The site on plasmid stabilization protein ParE poses a problem of mixed chemistry. A strand carrying acidic side chains and available backbone groups lies beside helices that present positive, negative and hydrophobic residues close together. A binder, here a nanobody, has to complement this patchwork while compensating for the water it displaces from polar groups. All structures here are modeled, and each effect on binding should be read as a prediction, not a measurement.

Target sequence: MAFAMAAYDIEIADLAVEELKGIRVNDRRRVVDAIRNQLTHQPTVTTRNRKRLESAVPEFEHTPPVWELRVGEYRVFYDVDETGQVVYVRAVRRKQPGQTTEDIIA

Starting nanobody sequence: EVQLVESGGRLVRTGGSLRLSCAASGRTDSFIRMGWFRQAPGKEREVVAAISVGNGRTWHADFVKGRFTISRDNAKNTVYLQMNSLKPEDTAVYYCAAGAFNYGFTIGLFYWGQGTQVTVSS

Computed backbone of the complex, before any changes:
Amino acid sequence: MAFAMAAYDIEIADLAVEELKGIRVNDRRRVVDAIRNQLTHQPTVTTRNRKRLESAVPEFEHTPPVWELRVGEYRVFYDVDETGQVVYVRAVRRKQPGQTTEDIIA
Amino acid sequence: EVQLVESGGRLVRTGGSLRLSCAASGRTDSFIRMGWFRQAPGKEREVVAAISVGNGRTWHADFVKGRFTISRDNAKNTVYLQMNSLKPEDTAVYYCAAGAFNYGFTIGLFYWGQGTQVTVSS
């Protein structure tokens, strides 16, 4: 089984860049750290912080299946080109108490 | 808190070679890409080459392909630009950049160095 730690390049879409610019600097640093540290390897493996979206239809540009990375109160939405080994970060949203994932991606 | 320091720029003859270095210090753990940009007098900054911190994938602008090579030393947080077959039109200030930028090279989520001058004489 020679799947070792394939490493992915990470592309941050223009929408996500603008959303990251709009949050507090310390939060932005924490989110970008998590993107680098948790999406470079095995971005399509479910963990406590990463899961595939099953039924929700995001309003932003994406290529299904879309994944969610949890970083504190933030949710990073991404999809993966396995052949090209690229993770596309599509959006960065804040999930407030009482909101569902459907609330923040529609 | 992040510093990028370029070095190695100097005067060289057409056809010569040069290696630029960029050392990163401070809080570098969020870098996704590092790269080199250049700016000639009267022109806008243009991207020369970039390297992914995660998988080392490189990108080079068409005007330098086959002549310039970007590389990175993870242990030193240092990126290099090996420049071969230099031409007078390569004369520019070369800037190191690092951060969370996409391959569209949208300015905004990365840090810049102060630049190092490369001059290629006839």

Numbering runs sequentially along each chain, not by an antibody scheme. ParE residues are marked "target", and all others belong to the nanobody. In the starting design, CDR1 lies along the helix bearing target D33 and R36, while all three CDR loops meet the strand around target D9.

The first variant, D29->S + V53->A, ranks better than the starting design. In CDR1, D29 makes a backbone hydrogen bond to target R36 but holds its carboxylate near that of target D33. The neutral serine only grazes this helix, and neighboring S30 gains a backbone hydrogen bond to target D33. In CDR2, valine and alanine both make marginal contact with target R36. Relief of charge repulsion is a plausible cause, although the two changes are not separated. Both are carried forward.

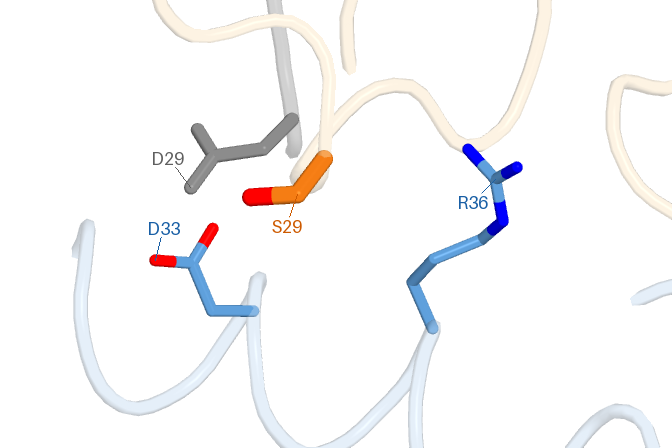
D29->S beside target D33 and R36, with the old side chain in gray, the new one in orange and target residues in blue. Dashes in these pictures mark polar contacts in a single prediction; a bond that most other predictions lack is treated as absent in the text.

With F105->R in CDR3, predicted binding is improved. The phenylalanine has no consistent partner, whereas the long, positively charged arginine forms a salt bridge with target D14. This pairing appears to outweigh the loss of the N102 hydrogen bond to the same aspartate and of the R33 salt bridge to target E11. R105 joins the best design so far.

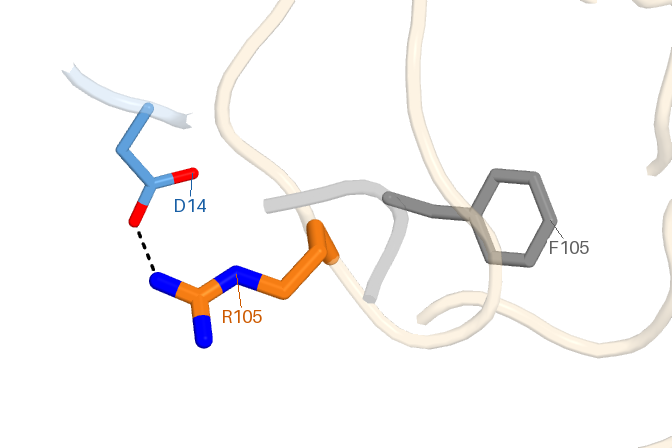
F105->R with target D14.

S29->V + N102->L ranks far worse than the best design so far. S29 in CDR1 had made a backbone hydrogen bond to target R36, while N102 in CDR3 had rested against target E11 and I12 and hydrogen-bonded to the latter's backbone. Leucine is similar in size to asparagine but lacks its amide, which may matter beside a strand's polar backbone. The variant cannot be placed reliably on the target, so its contacts and the share of each change remain unknown.

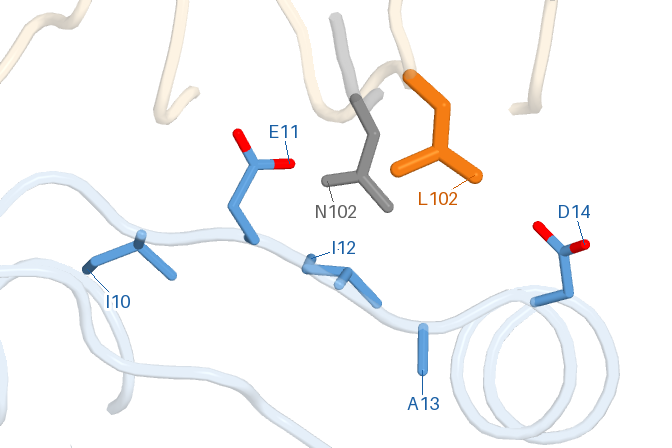
N102->L with target residues I10 through D14.

N55->S, in CDR2, comes out behind in the prediction. Asparagine lies across target A7, Y8 and D9 and hydrogen-bonds to the backbone of target A7. The shorter serine makes a hydrogen bond to target D9 instead and packs only against target A7, while S30 loses its contacts with target D33. The reduced coverage may explain the result in this background, and N55 stays.

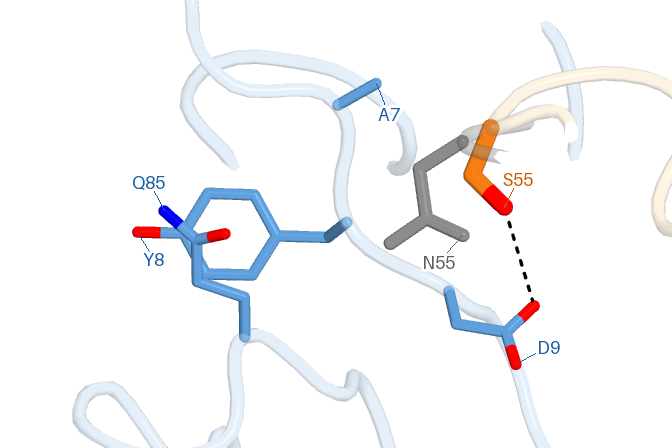
N55->S with target A7, Y8, D9 and Q85.

For S30->I + A100->G, the predicted effect is strongly negative. In CDR1, isoleucine still rests against target D33 but cannot make serine's hydrogen bond to it. In CDR3, glycine gives up alanine's light contact with target I12 and may make the loop more flexible. Along the strand and the loop before it, I32, N55 and R57 lose interactions with target I10, A7 and E11, respectively. Either change could be responsible, and neither is kept.

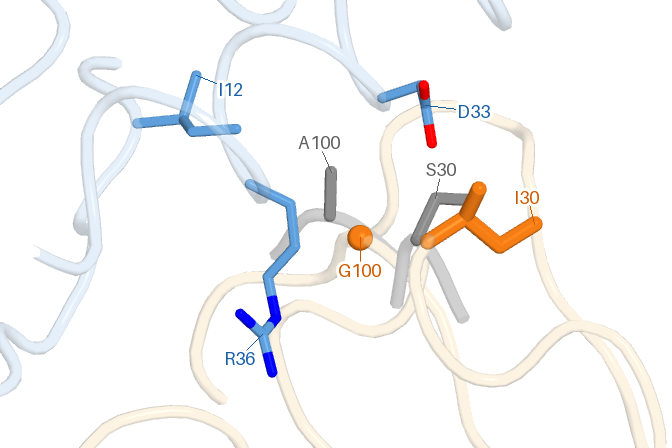
S30->I + A100->G with target I12, D33 and R36.

R33->L, in CDR1, greatly reduces predicted binding. Arginine does two jobs here, forming a salt bridge with target D9 and a hydrogen bond to the backbone of target I10. A leucine side chain can do neither, and no dependable model of the complex emerges. A hydrocarbon group seems poorly suited to this acidic stretch.

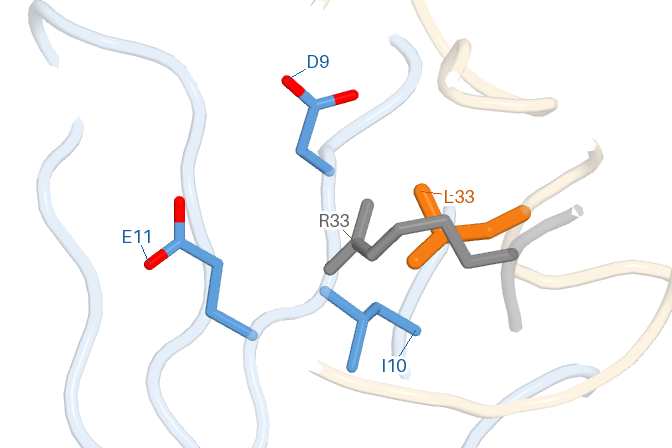
R33->L with target D9, I10 and E11.

At the same position, R33->S ranks far worse. Serine makes no lasting contact with the target, and the hydrogen bonds from S30 to target D33 and from N55 to target A7 also disappear. Together with the leucine variant, this suggests that neither bulk nor polarity alone replaces the reach and charge of R33, which is retained.

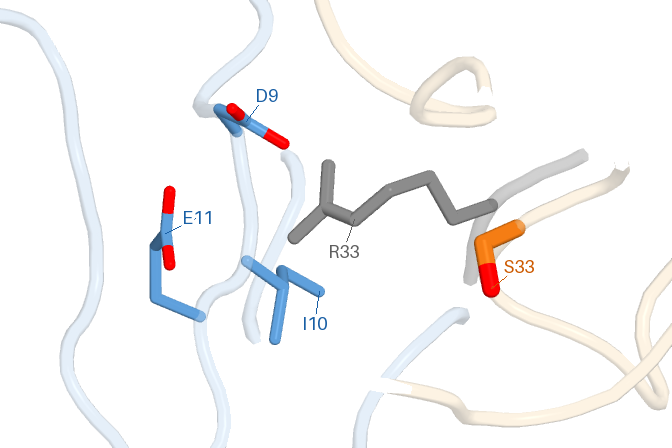
R33->S with target D9, I10 and E11.

F31->H + R57->Y comes out far behind in the prediction. F31 in CDR1 had bonded to target R36 through its backbone, and R57 in CDR2 had formed salt bridges with target D9 and E11. Histidine could in principle keep a backbone bond, whereas tyrosine cannot supply the positive charge. Loss of that charge is a reasonable explanation, but the variant's placement is uncertain and a structural role for F31 cannot be excluded. The pair is set aside.

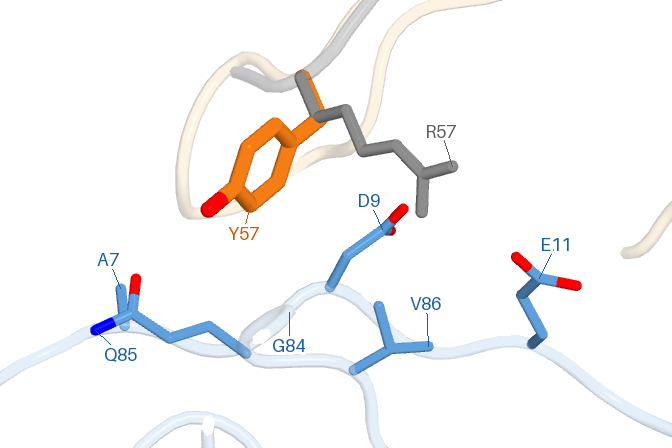
R57->Y, with the variant laid onto the earlier design's pose, among target residues including A7, D9, E11 and Q85.

The predicted effect of I107->D, in CDR3, is positive. Isoleucine had packed against target V17, while aspartate gives up that contact and sits near the like charge of target D14, so the local contacts do not explain the gain. Elsewhere, target R36 acquires a backbone hydrogen bond from T28 and packing from A53, which may reflect a small shift in how the nanobody sits. D107 becomes part of the best design so far.

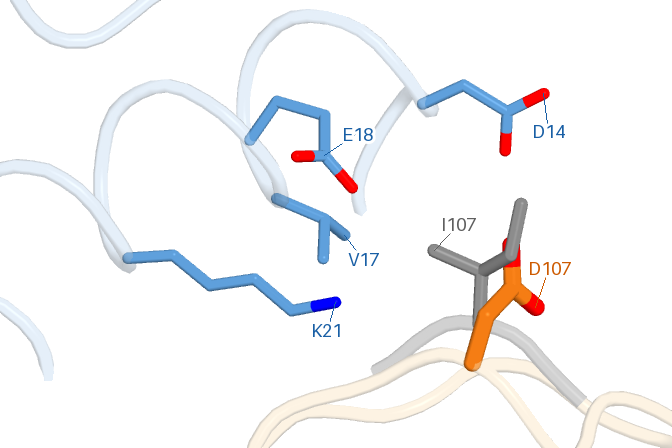
I107->D with target D14, V17, E18 and K21.

On this background, N55->S leaves predicted binding essentially unchanged. Serine again trades the hydrogen bond to the backbone of target A7 for one to target D9, but now packs against both residues, and nothing is lost elsewhere. The cost of shortening this CDR2 side chain thus seems to depend on the rest of the interface. The best design so far keeps N55.

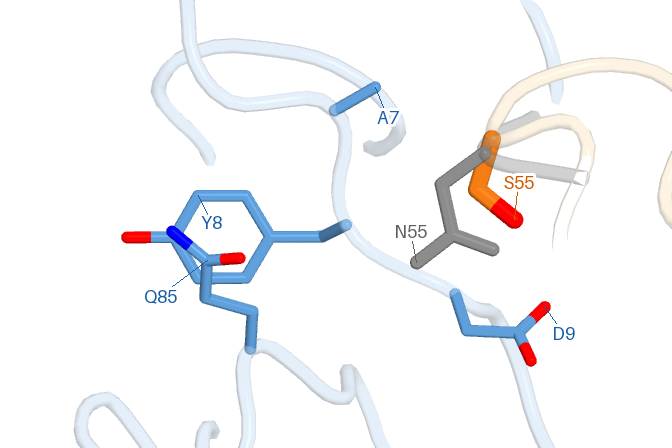
N55->S in the D107 background, with target A7, Y8, D9 and Q85.

G108->Y, in CDR3, ranks far worse. Glycine just brushes target V17 and K21, and the much larger tyrosine achieves only a slight contact with target K21. Meanwhile, R57 and Y103 stop packing against target D9. The loop may need glycine's small size or backbone freedom to fit beside this helix, and G108 stays.

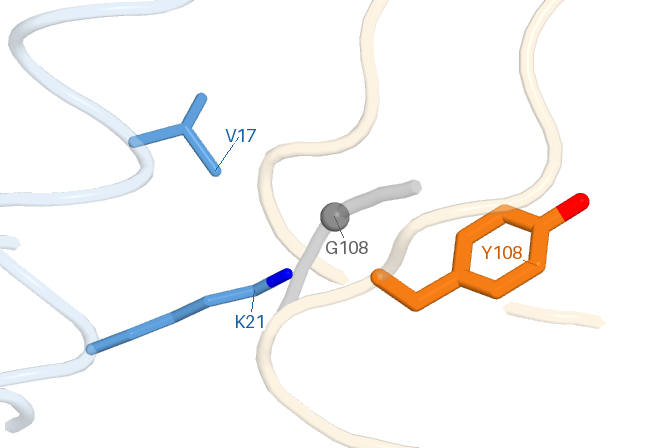
G108->Y with target V17 and K21.

Predicted binding is sharply reduced by R33->K + N102->G. Lysine preserves the positive charge and the hydrogen bond to the backbone of target I10, but its salt bridge is with target E11 instead of target D9. Glycine loses both the packing and the hydrogen bond that N102 makes with target I12. Since both changes alter contacts with the same strand, the variant does not show whether lysine alone would be tolerated. Neither is carried forward.

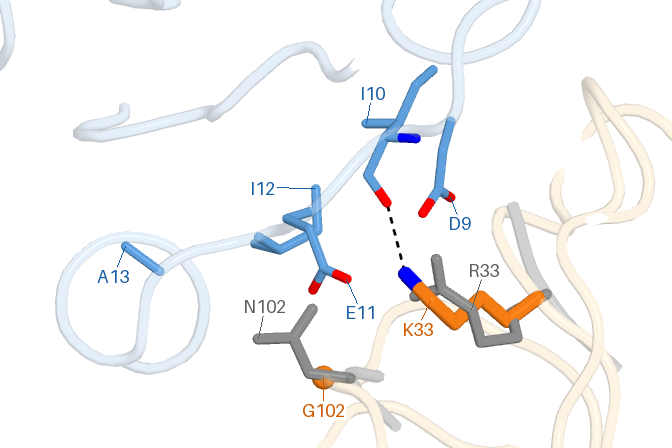
R33->K + N102->G with target residues D9 through A13.

R105->H ranks worse than the best design so far. Histidine is shorter than arginine and mostly uncharged at neutral pH, and the salt bridge with target D14 gives way to a faint contact. Nearby in CDR3, D107 now pairs with target K21 and no longer crowds target D14, but this apparently does not make up for the loss.

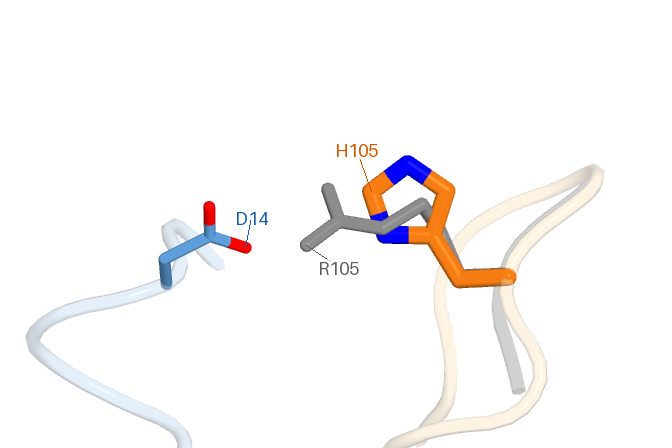
R105->H with target D14.

N55->T + N102->G has a strongly negative predicted effect. Threonine maintains the packing on target A7, Y8 and D9 but misses the hydrogen bond to the backbone there, and glycine again loses the contacts with target I12. Every variant that replaces N102 falls far behind, which suggests that this asparagine matters, although each also carries a second change. Both asparagines remain.

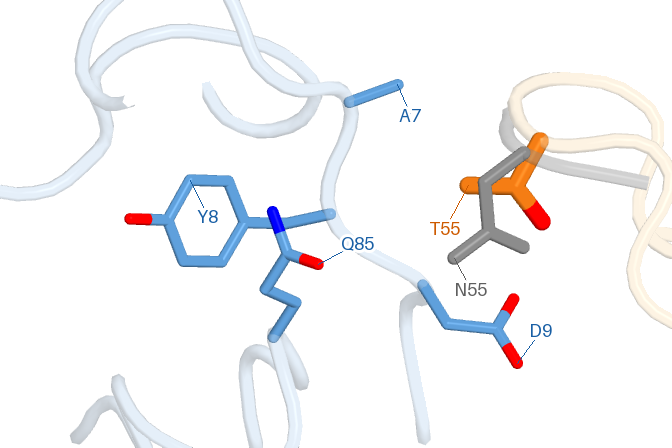
N55->T with target A7, Y8, D9 and Q85.

S29->K + R105->N comes out behind in the prediction. In the best design so far, S29 hydrogen-bonds to target D33. Lysine forms no salt bridge with that acid and instead makes a backbone hydrogen bond to target N37. Asparagine at 105 scarcely reaches target D14, and D107 again turns to target K21. The resemblance to the histidine variant points to the lost R105 salt bridge, leaving the effect of lysine unresolved. Neither change is kept.

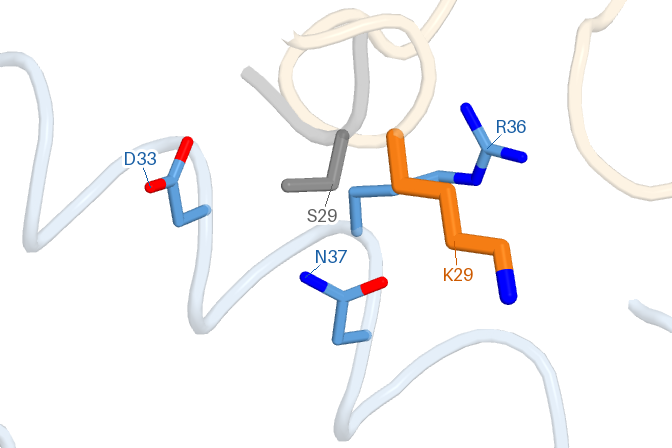
S29->K with target D33, R36 and N37.

S30->I alone ranks about the same as the best design so far. In this background the CDR1 serine only skims target R29 and V32, so it has little to lose. Isoleucine packs against target D33, and I32 gains contact with target V32, without a net predicted benefit. This makes A100->G the likelier cause of the earlier paired loss, although S30 had a hydrogen bond to give up in that background. S30 is retained.

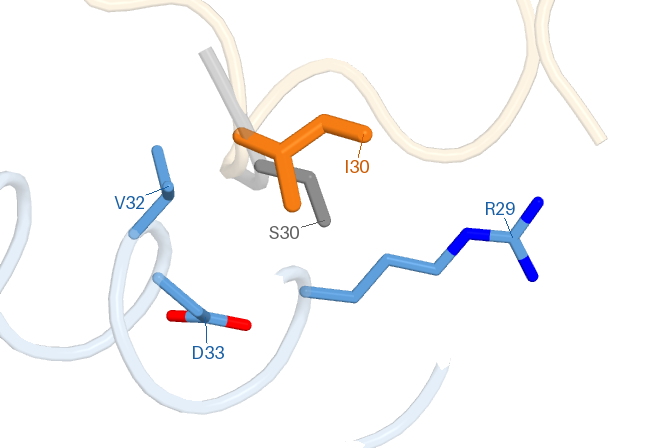
S30->I with target R29, V32 and D33.

With S52->Y in CDR2, predicted binding is greatly reduced. The small serine hydrogen-bonds to target D9, around which R33, N55, R57 and Y103 also gather. Tyrosine has a hydroxyl too, but carries it on a large ring that probably cannot fit this crowded spot. The variant has no well-defined bound arrangement to confirm this, and S52 stays.

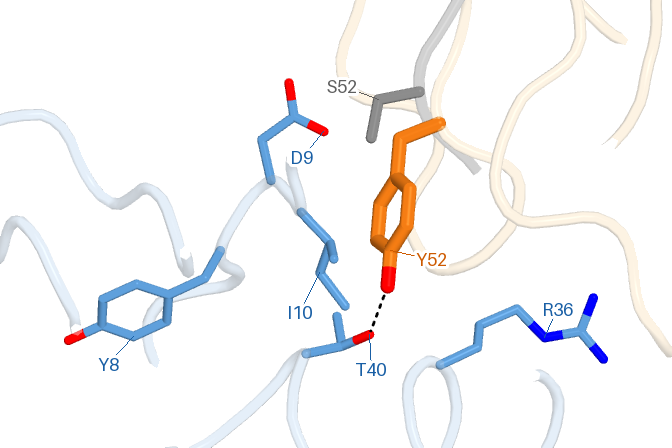
S52->Y with target Y8, D9, I10, R36 and T40.

The best design overall carries D29->S + V53->A + F105->R + I107->D. It ranks far better than the starting design, and its interface is predicted with confidence.

Final nanobody sequence: EVQLVESGGRLVRTGGSLRLSCAASGRTSSFIRMGWFRQAPGKEREVVAAISAGNGRTWHADFVKGRFTISRDNAKNTVYLQMNSLKPEDTAVYYCAAGAFNYGRTDGLFYWGQGTQVTVSS

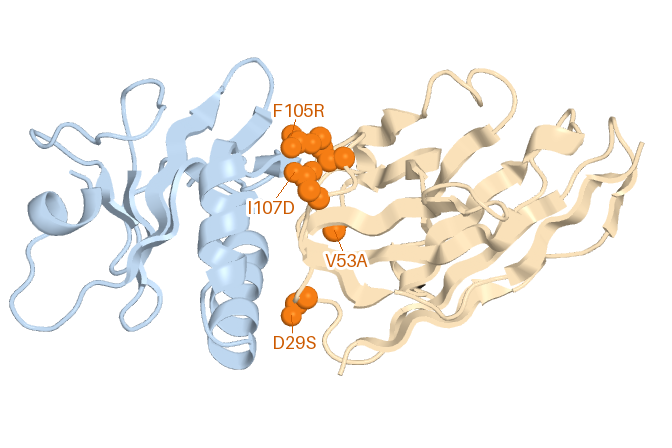
The whole final complex, with the target in pale blue, the nanobody in pale orange and the side chains that differ from the start as orange spheres.

The predictions favor a binder that meets the strand from target D9 to I12 with positive charges and well-placed hydrogen bonds. R33 and R57 form salt bridges with target D9, and S52 and Y103 add hydrogen bonds to it. R33, N55 and N102 also bond to the backbone at target I10, A7 and I12, respectively. Single changes most clearly support arginine at 33, a small polar residue at 52 and arginine at 105 to reach target D14. Support for arginine at 57, alanine at 100 and asparagine at 102 comes from paired changes and is less certain.

Along the helices, the favored design pairs R27 with target D33, holds target R36 through the CDR1 backbone and uses I32 and L109 for hydrophobic packing. A small neutral residue at 29, together with alanine at 53, ranks ahead of the starting pair, and aspartate ranks ahead of isoleucine at 107 for reasons that remain unclear. In this design, position 30 tolerates isoleucine and position 55 tolerates serine. The predictions argue against removing the positive charges facing target D9 and D14, giving up the polar contacts with the strand's backbone, or placing a bulky ring at 52 or 108.